The starting design was a 116-residue nanobody, modelled against a largely helical face of a DUF1844 domain-containing protein from the Bacteroidota/Chlorobiota group.

Target sequence: MEHNTNEILFLQLVMQNQQIAIMSMGKLKHPVTDKIERNLELAKISIDTLDMLKVKTKGNLSEYEEKFLDEVIRELKLNYVEEVNKDQGKGEKEMGEKENNEEKKEEK

Starting nanobody: QLQLVESGGGLVQAGGSLRLSCTASGSVGNMGWFRQGPGKEREFVAVINWFLGSTYYVDSVKGRFTISRDNAKNTLYLQMNSLKSEDTAVYYCAALALSPFTGFYWGKGTRVTVSS

Co-folded model of the target and the binder:
Amino acid sequence: MEHNTNEILFLQLVMQNQQIAIMSMGKLKHPVTDKIERNLELAKISIDTLDMLKVKTKGNLSEYEEKFLDEVIRELKLNYVEEVNKDQGKGEKEMGEKENNEEKKEEK
Amino acid sequence: QLQLVESGGGLVQAGGSLRLSCTASGSVGNMGWFRQGPGKEREFVAVINWFLGSTYYVDSVKGRFTISRDNAKNTLYLQMNSLKSEDTAVYYCAALALSPFTGFYWGKGTRVTVSS
Repeated sequence: MEHNTNEILFLQLVMQNQQIAIMSMGKLKHPVTDKIERNLELAKISIDTLDMLKVKTKGNLSEYEEKFLDEVIRELKLNYVEEVNKDQGKGEKEMGEKENNEEKKEEK
Repeated sequence: QLQLVESGGGLVQAGGSLRLSCTASGSVGNMGWFRQGPGKEREFVAVINWFLGSTYYVDSVKGRFTISRDNAKNTLYLQMNSLKSEDTAVYYCAALALSPFTGFYWGKGTRVTVSS
């Protein structure tokens, strides 16, 4: 596509990683599988990729591009920490349901 | 294949308003509007964050344009108020599929002409 500027490609890359992170945190159903899929390692990789992008592009982004990237990174990191904390606290609050959940993965 | 169909373009006098619509044929994530004026490259106009619902605009349209999305209808909107001749362009809907190997999908565009 002859009209893909560096700005368009940059925004595209940021938004792609954001979408992967959001899905990997189990926030939305996957459009192909129609299942909520949770993989916090993949979410972290996507966030780390955006952090790397910020470092590698320092001094070369427009004010608007920089603000957008910063906002995306900040919101993803907050959500990621929240998801990690849910795993740490889940055993205290959902003890009875946790044991049943381990067996029903194969029946669904 | 994912398709985006824009509508709502037309001829309008300066100071007027138009509402653009874009409907996606399948599941998409983030969506936005870009435009290409005569003799210019395609430029960013607005995007709506699929997860956060936040909106972000190029400075030249802030306060005049409003982006919104109806996820149930898979439809993106751009309300354009207080139109200026500099807003004359072909407006393109853009969307990301949730597949990791794709870039923006683009509509064919809808022409907006602002006369003085």

Residues are numbered sequentially along each chain, without an antibody scheme. The binder's L96, L98, T102 and F104 lay along the target helix bearing Q12, M15, Q16 and Q19, and binder N30 hydrogen-bonded to Q18 of that helix. Binder F44, L52 and Y56 met a second helical stretch, around target Y64, F68 and E75. Nothing was measured: all structures and outcomes here are computed predictions.

Each design was compared with its parent, the best design up to that point.

## Design 1: G29L, N30Y, F51M

Binder G29 grazed target Q19, N30 touched M15, Q18 and Q19, and F51 rested on I22 and K27. With the parent as the baseline, G29L, N30Y and F51M together left predicted affinity about level and were not kept. Y30 retained the hydrogen bond to target Q18, and M51 traded K27 for L28. New packing may have offset losses elsewhere, but the individual effects could not be separated.

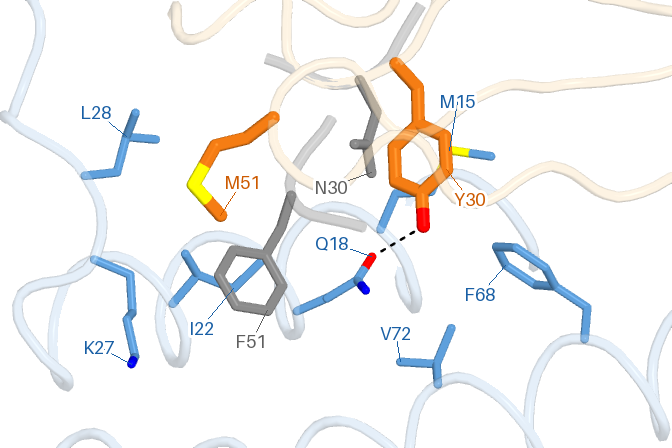
N30Y and F51M near target M15, Q18, I22, K27, L28 and F68, with old side chains gray, new ones orange and target residues blue. Dashes in these pictures mark polar contacts in a single prediction; only those that persist from model to model count as bonds in the text.

## Design 2: F51I

F51I alone replaced the ring lying on target I22 and K27. The prediction flagged a large affinity gain, and this design became the parent. Isoleucine held both contacts and added target L28, suggesting that a compact, branched hydrophobic side chain suited this patch better than a ring.

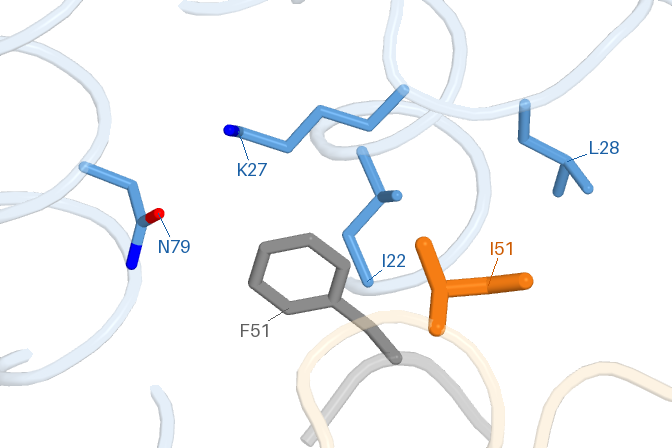
F51I beside target I22, K27 and L28.

## Design 3: V47W, Y56V, F104S

Binder V47 touched target M15 and F68, Y56 touched K67 and F68, and F104 covered I8, Q12 and M15. The V47W, Y56V, F104S variant was dropped, being predicted to bind far worse. It could not be placed reliably on the target. Crowding at 47 or the loss of either aromatic ring could have been responsible.

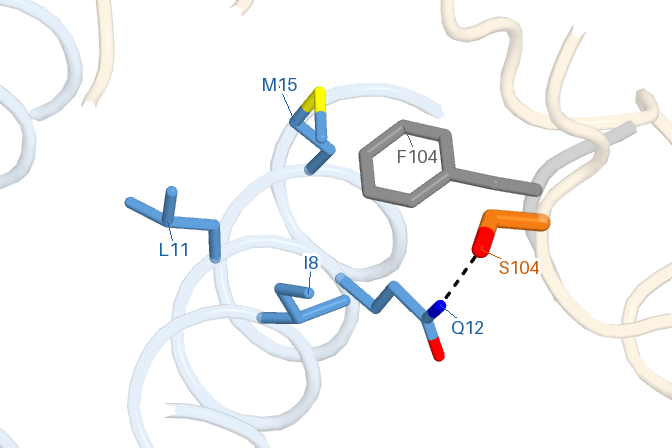
F104S beside target I8, L11, Q12 and M15.

## Design 4: N49I

N49I replaced an asparagine in light contact with target Q18 and I22. Per the model, it probably impaired recognition severely. Although I49 packed against target Q18 and F68, it could not form side-chain hydrogen bonds, so the polar Q18 may have been left with a less suitable neighbor.

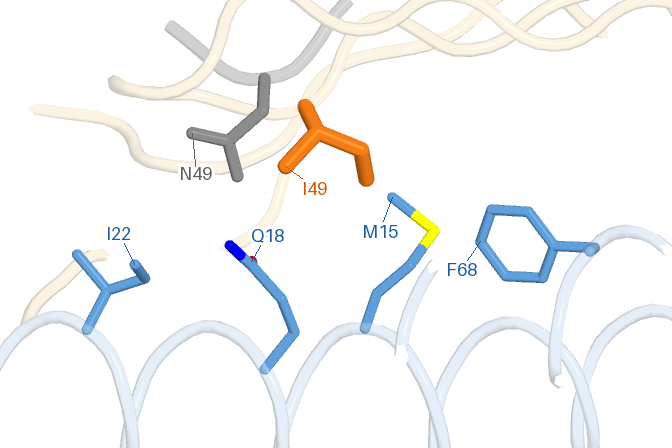
N49I among target M15, Q18, I22 and F68.

## Design 5: N30E

Binder N30 lay against target M15 and hydrogen-bonded to Q18. The N30E variant lost much of its predicted affinity. No dependable arrangement emerged, but the longer, charged glutamate plausibly fitted poorly where a neutral amide had served.

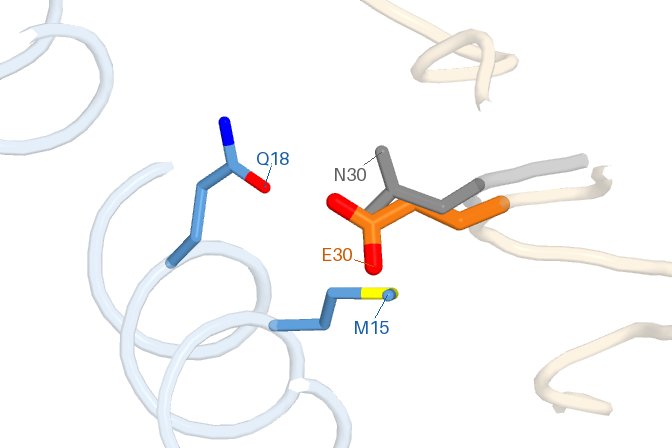
N30E beside target M15 and Q18.

## Design 6: F101K

F101K replaced a ring that only brushed target Q16. This change strongly disfavored binding in the model and left the binder's placement uncertain. So slight a contact did not explain the loss; lysine may have disturbed the loop's shape.

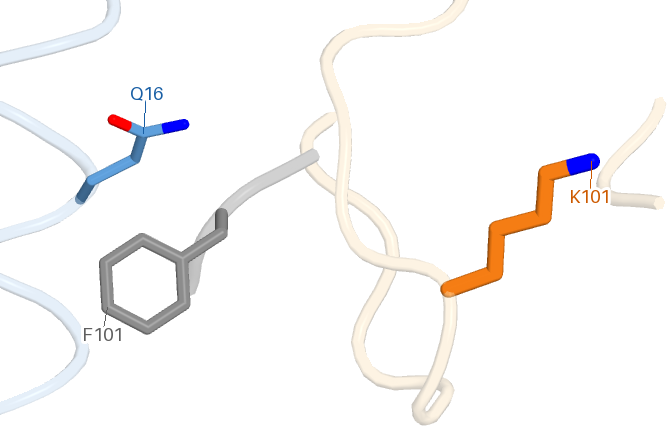
F101K near target Q16, with the variant laid onto the parent's pose.

## Design 7: V28T, L52T, G103Y

Binder V28 had no steady partner, L52 touched target I22 and E75, and G103 grazed Q12 and Q16. Relative to the parent, V28T, L52T and G103Y lowered predicted affinity. T52 no longer reached I22, while binder I51 lost target L28 and binder S54 lost its hydrogen bond to E75. Loosening of this loop was a plausible cause, though no change was tested alone.

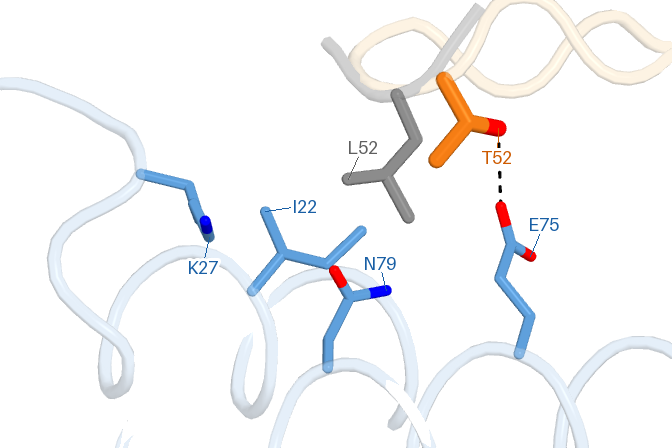
L52T near target I22, K27, E75 and N79.

## Design 8: N30F

N30F put a ring in place of the amide contacting target M15 and Q18. The prediction signalled a large affinity loss. F30 packed against both residues but offered Q18 no hydrogen bond. Tyrosine had kept that bond in the roughly neutral design 1, which hinted that polar pairing mattered more here than size.

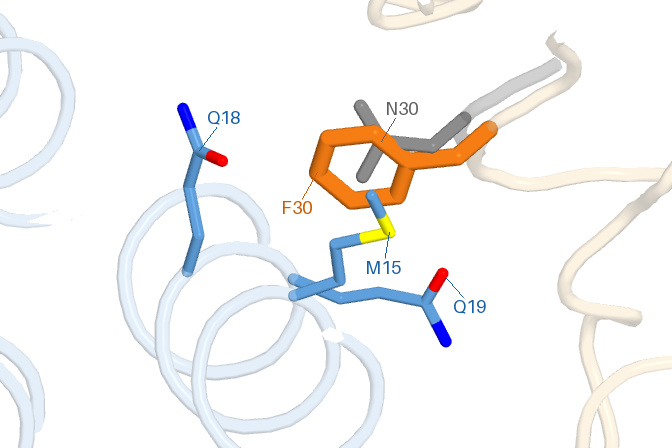
N30F beside target M15, Q18 and Q19.

## Design 9: S54D

Binder S54 hydrogen-bonded to target E75. The S54D variant was discarded, with far weaker predicted binding. Its position on the target was unresolved, but replacing a hydroxyl with a negative charge next to glutamate likely introduced repulsion.

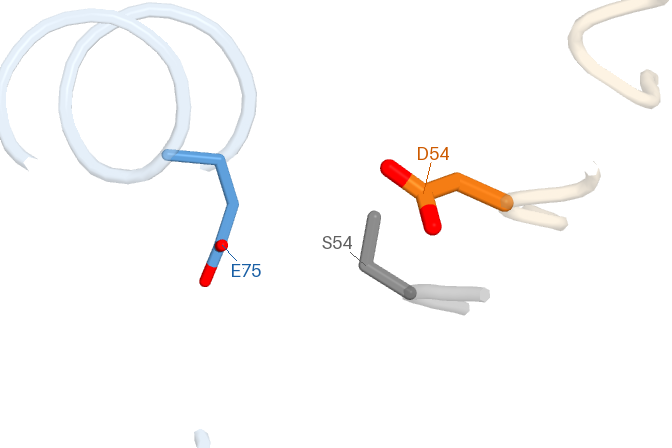
S54D beside target E75.

## Design 10: P100S

P100S removed a proline resting against target I20. According to the model, recognition probably remained about the same, and the parent was retained. Serine found no steady partner, and binder T102 lost its backbone hydrogen bond to target Q16. Neither lost contact appeared essential.

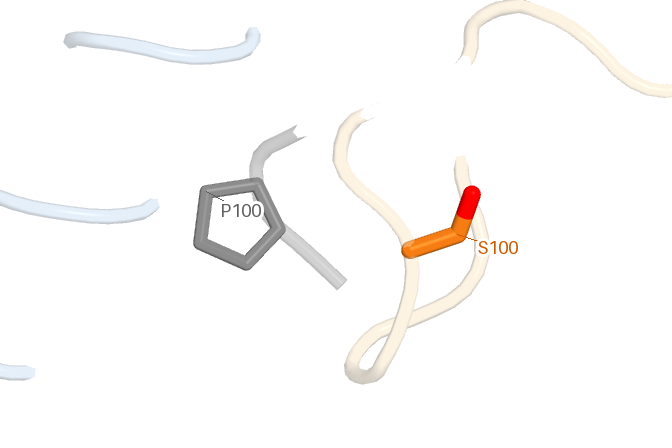
P100S, with the parent laid onto the new pose and no target residue close enough to draw.

## Design 11: P100G

P100G exchanged the same proline, next to target I20, for glycine. This variant lost predicted affinity. It gave up the same contacts as the serine variant, so those losses did not explain the difference. Glycine's flexibility may have made the loop costlier to order.

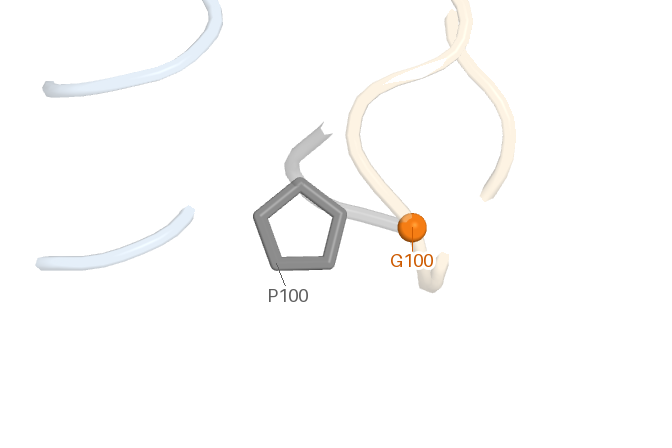
P100G, with the parent superposed on the new pose.

## Design 12: P100Y

P100Y placed a large ring where proline had met target I20. Its influence on predicted binding was roughly neutral, and it was not adopted. Tyrosine made no lasting target contact, suggesting that this side chain could sit clear of the interface.

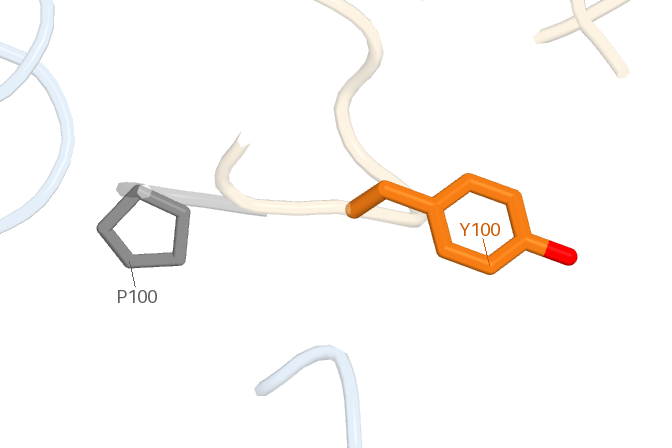
P100Y, with the parent overlaid on the new pose.

## Design 13: S54Y

S54Y replaced the serine bonded to target E75 with a bulkier hydroxyl-bearing residue. Against the parent, it sharply lowered computed affinity. The model settled on no reliable complex. A hydroxyl alone was apparently insufficient, perhaps because only a short side chain could position it properly.

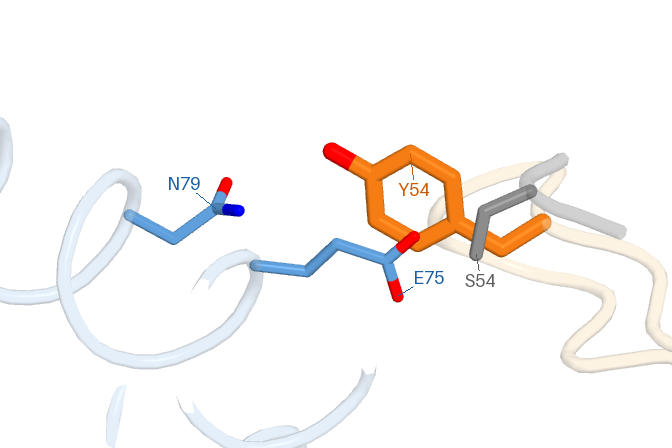
S54Y near target E75 and N79.

## Design 14: L96V

L96V shortened a side chain lying on target M15 and Q16. The calculation flagged a large loss of affinity and gave no trustworthy binding geometry. Valine may have been too short to reach the helix, or its branching near the backbone may have distorted the loop.

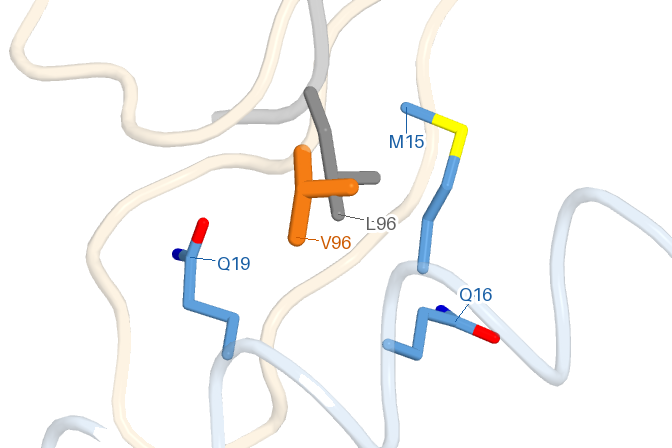
L96V beside target M15, Q16 and Q19.

## Design 15: S54K, L98W, P100Q

Binder S54 bonded to target E75, L98 contacted Q19 and L28, and P100 touched I20. The S54K, L98W, P100Q variant was set aside, as it was expected to bind far worse. Yet K54 formed a salt bridge with E75, and W98 spread onto target M23 and P31. Meanwhile, binder L52 lost E75 and binder T102 lost its bond to Q16. The earlier results at 54 made lysine a suspect, without isolating it.

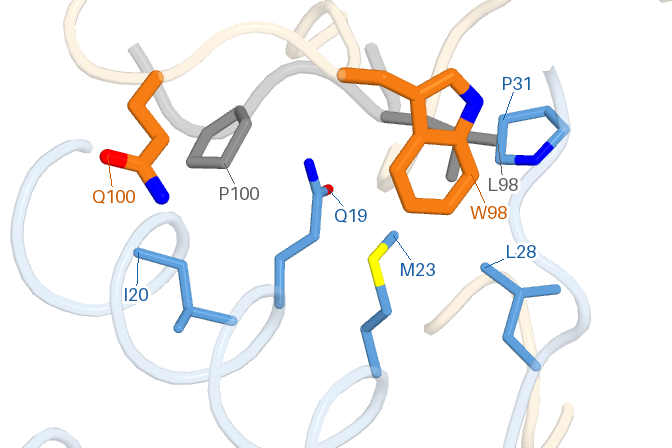
L98W and P100Q near target Q19, I20, M23, L28 and P31.

## Design 16: Y56F

Y56F removed the hydroxyl from a ring lying on target K67 and F68. Per the model, it probably enhanced recognition, and it joined F51I in the new parent. F56 kept both contacts and added target E71. Without a hydroxyl to accommodate, the ring may have settled more closely against the helix.

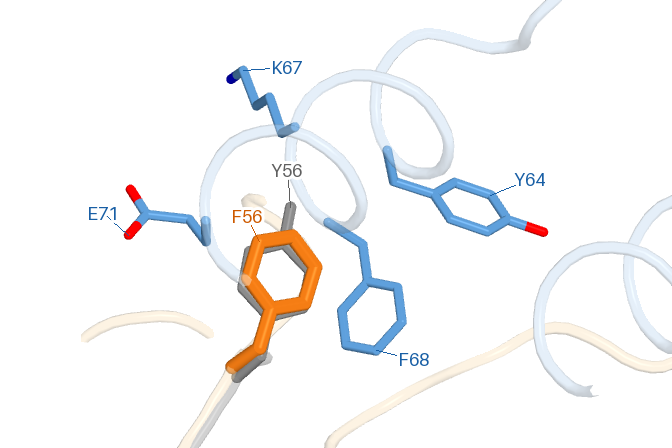
Y56F among target Y64, K67, F68 and E71.

## Design 17: L98A, S99Y, F101P

In the new parent, binder L98 touched target L28, S99 grazed P31, and F101 had no steady partner. The L98A, S99Y, F101P variant gained predicted affinity and was kept. Y99 covered target M23, H30, P31 and V32, while A98 made a backbone hydrogen bond to Q19. P101 packed against Q16 and Q19, its backbone bonding to Q16. Alanine may have made room for tyrosine while proline steadied the loop, but the gain could be assigned only to the group.

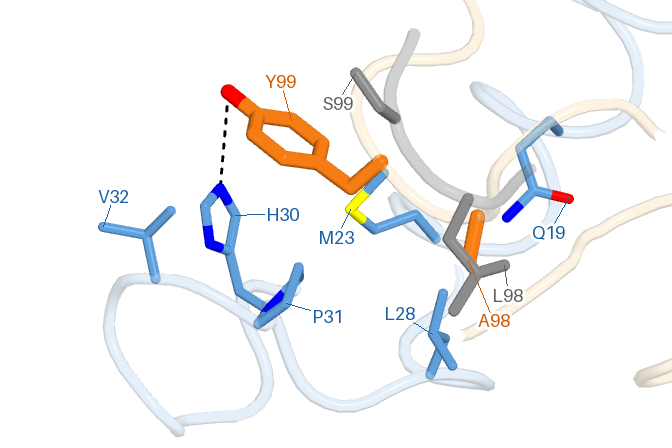
L98A and S99Y near target Q19, M23, L28, H30, P31 and V32.

## The resulting binder and its target

The best design overall was design 17, which carried F51I, Y56F, L98A, S99Y and F101P. It was predicted to bind far better than the starting nanobody, with a confidently modelled interface.

Final nanobody: QLQLVESGGGLVQAGGSLRLSCTASGSVGNMGWFRQGPGKEREFVAVINWILGSTFYVDSVKGRFTISRDNAKNTLYLQMNSLKSEDTAVYYCAALAAYPPTGFYWGKGTRVTVSS

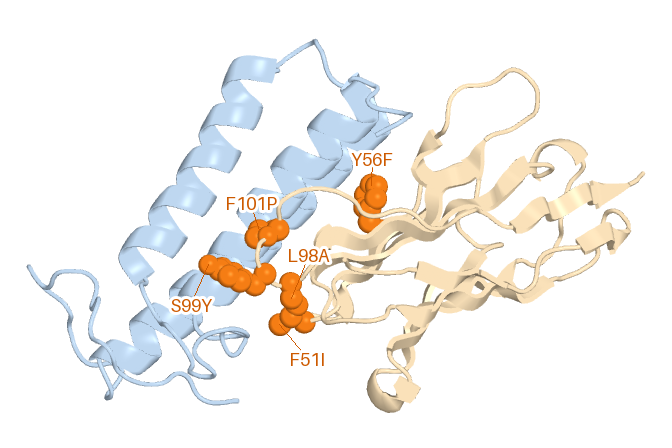
The final complex, with the target pale blue, the binder pale orange and side chains that differ from the start as orange spheres.

The predictions favored hydrophobic packing interspersed with small, neutral polar groups. On the binder, that meant isoleucine at 51 against target I22 and K27, phenylalanine at 56 against the stretch from Y64 to E71, and leucine at 96 against M15 and Q16. Binder V47, L52 and F104 supplied further packing, although they were changed only in groups. The favored polar residues were binder N30 and N49 near target Q18, and binder S54 facing target E75. The combination of binder A98, Y99 and P101 extended the interface over the target loop around P31.

The predictions argued against glutamate or phenylalanine at binder position 30, isoleucine at 49, charge or bulk at 54, valine at 96 and lysine at 101. Position 100 tolerated serine or tyrosine but fared worse with glycine. Added contacts alone were a poor guide: the favored designs refined the packing while keeping the polar side chains that faced target Q18 and E75.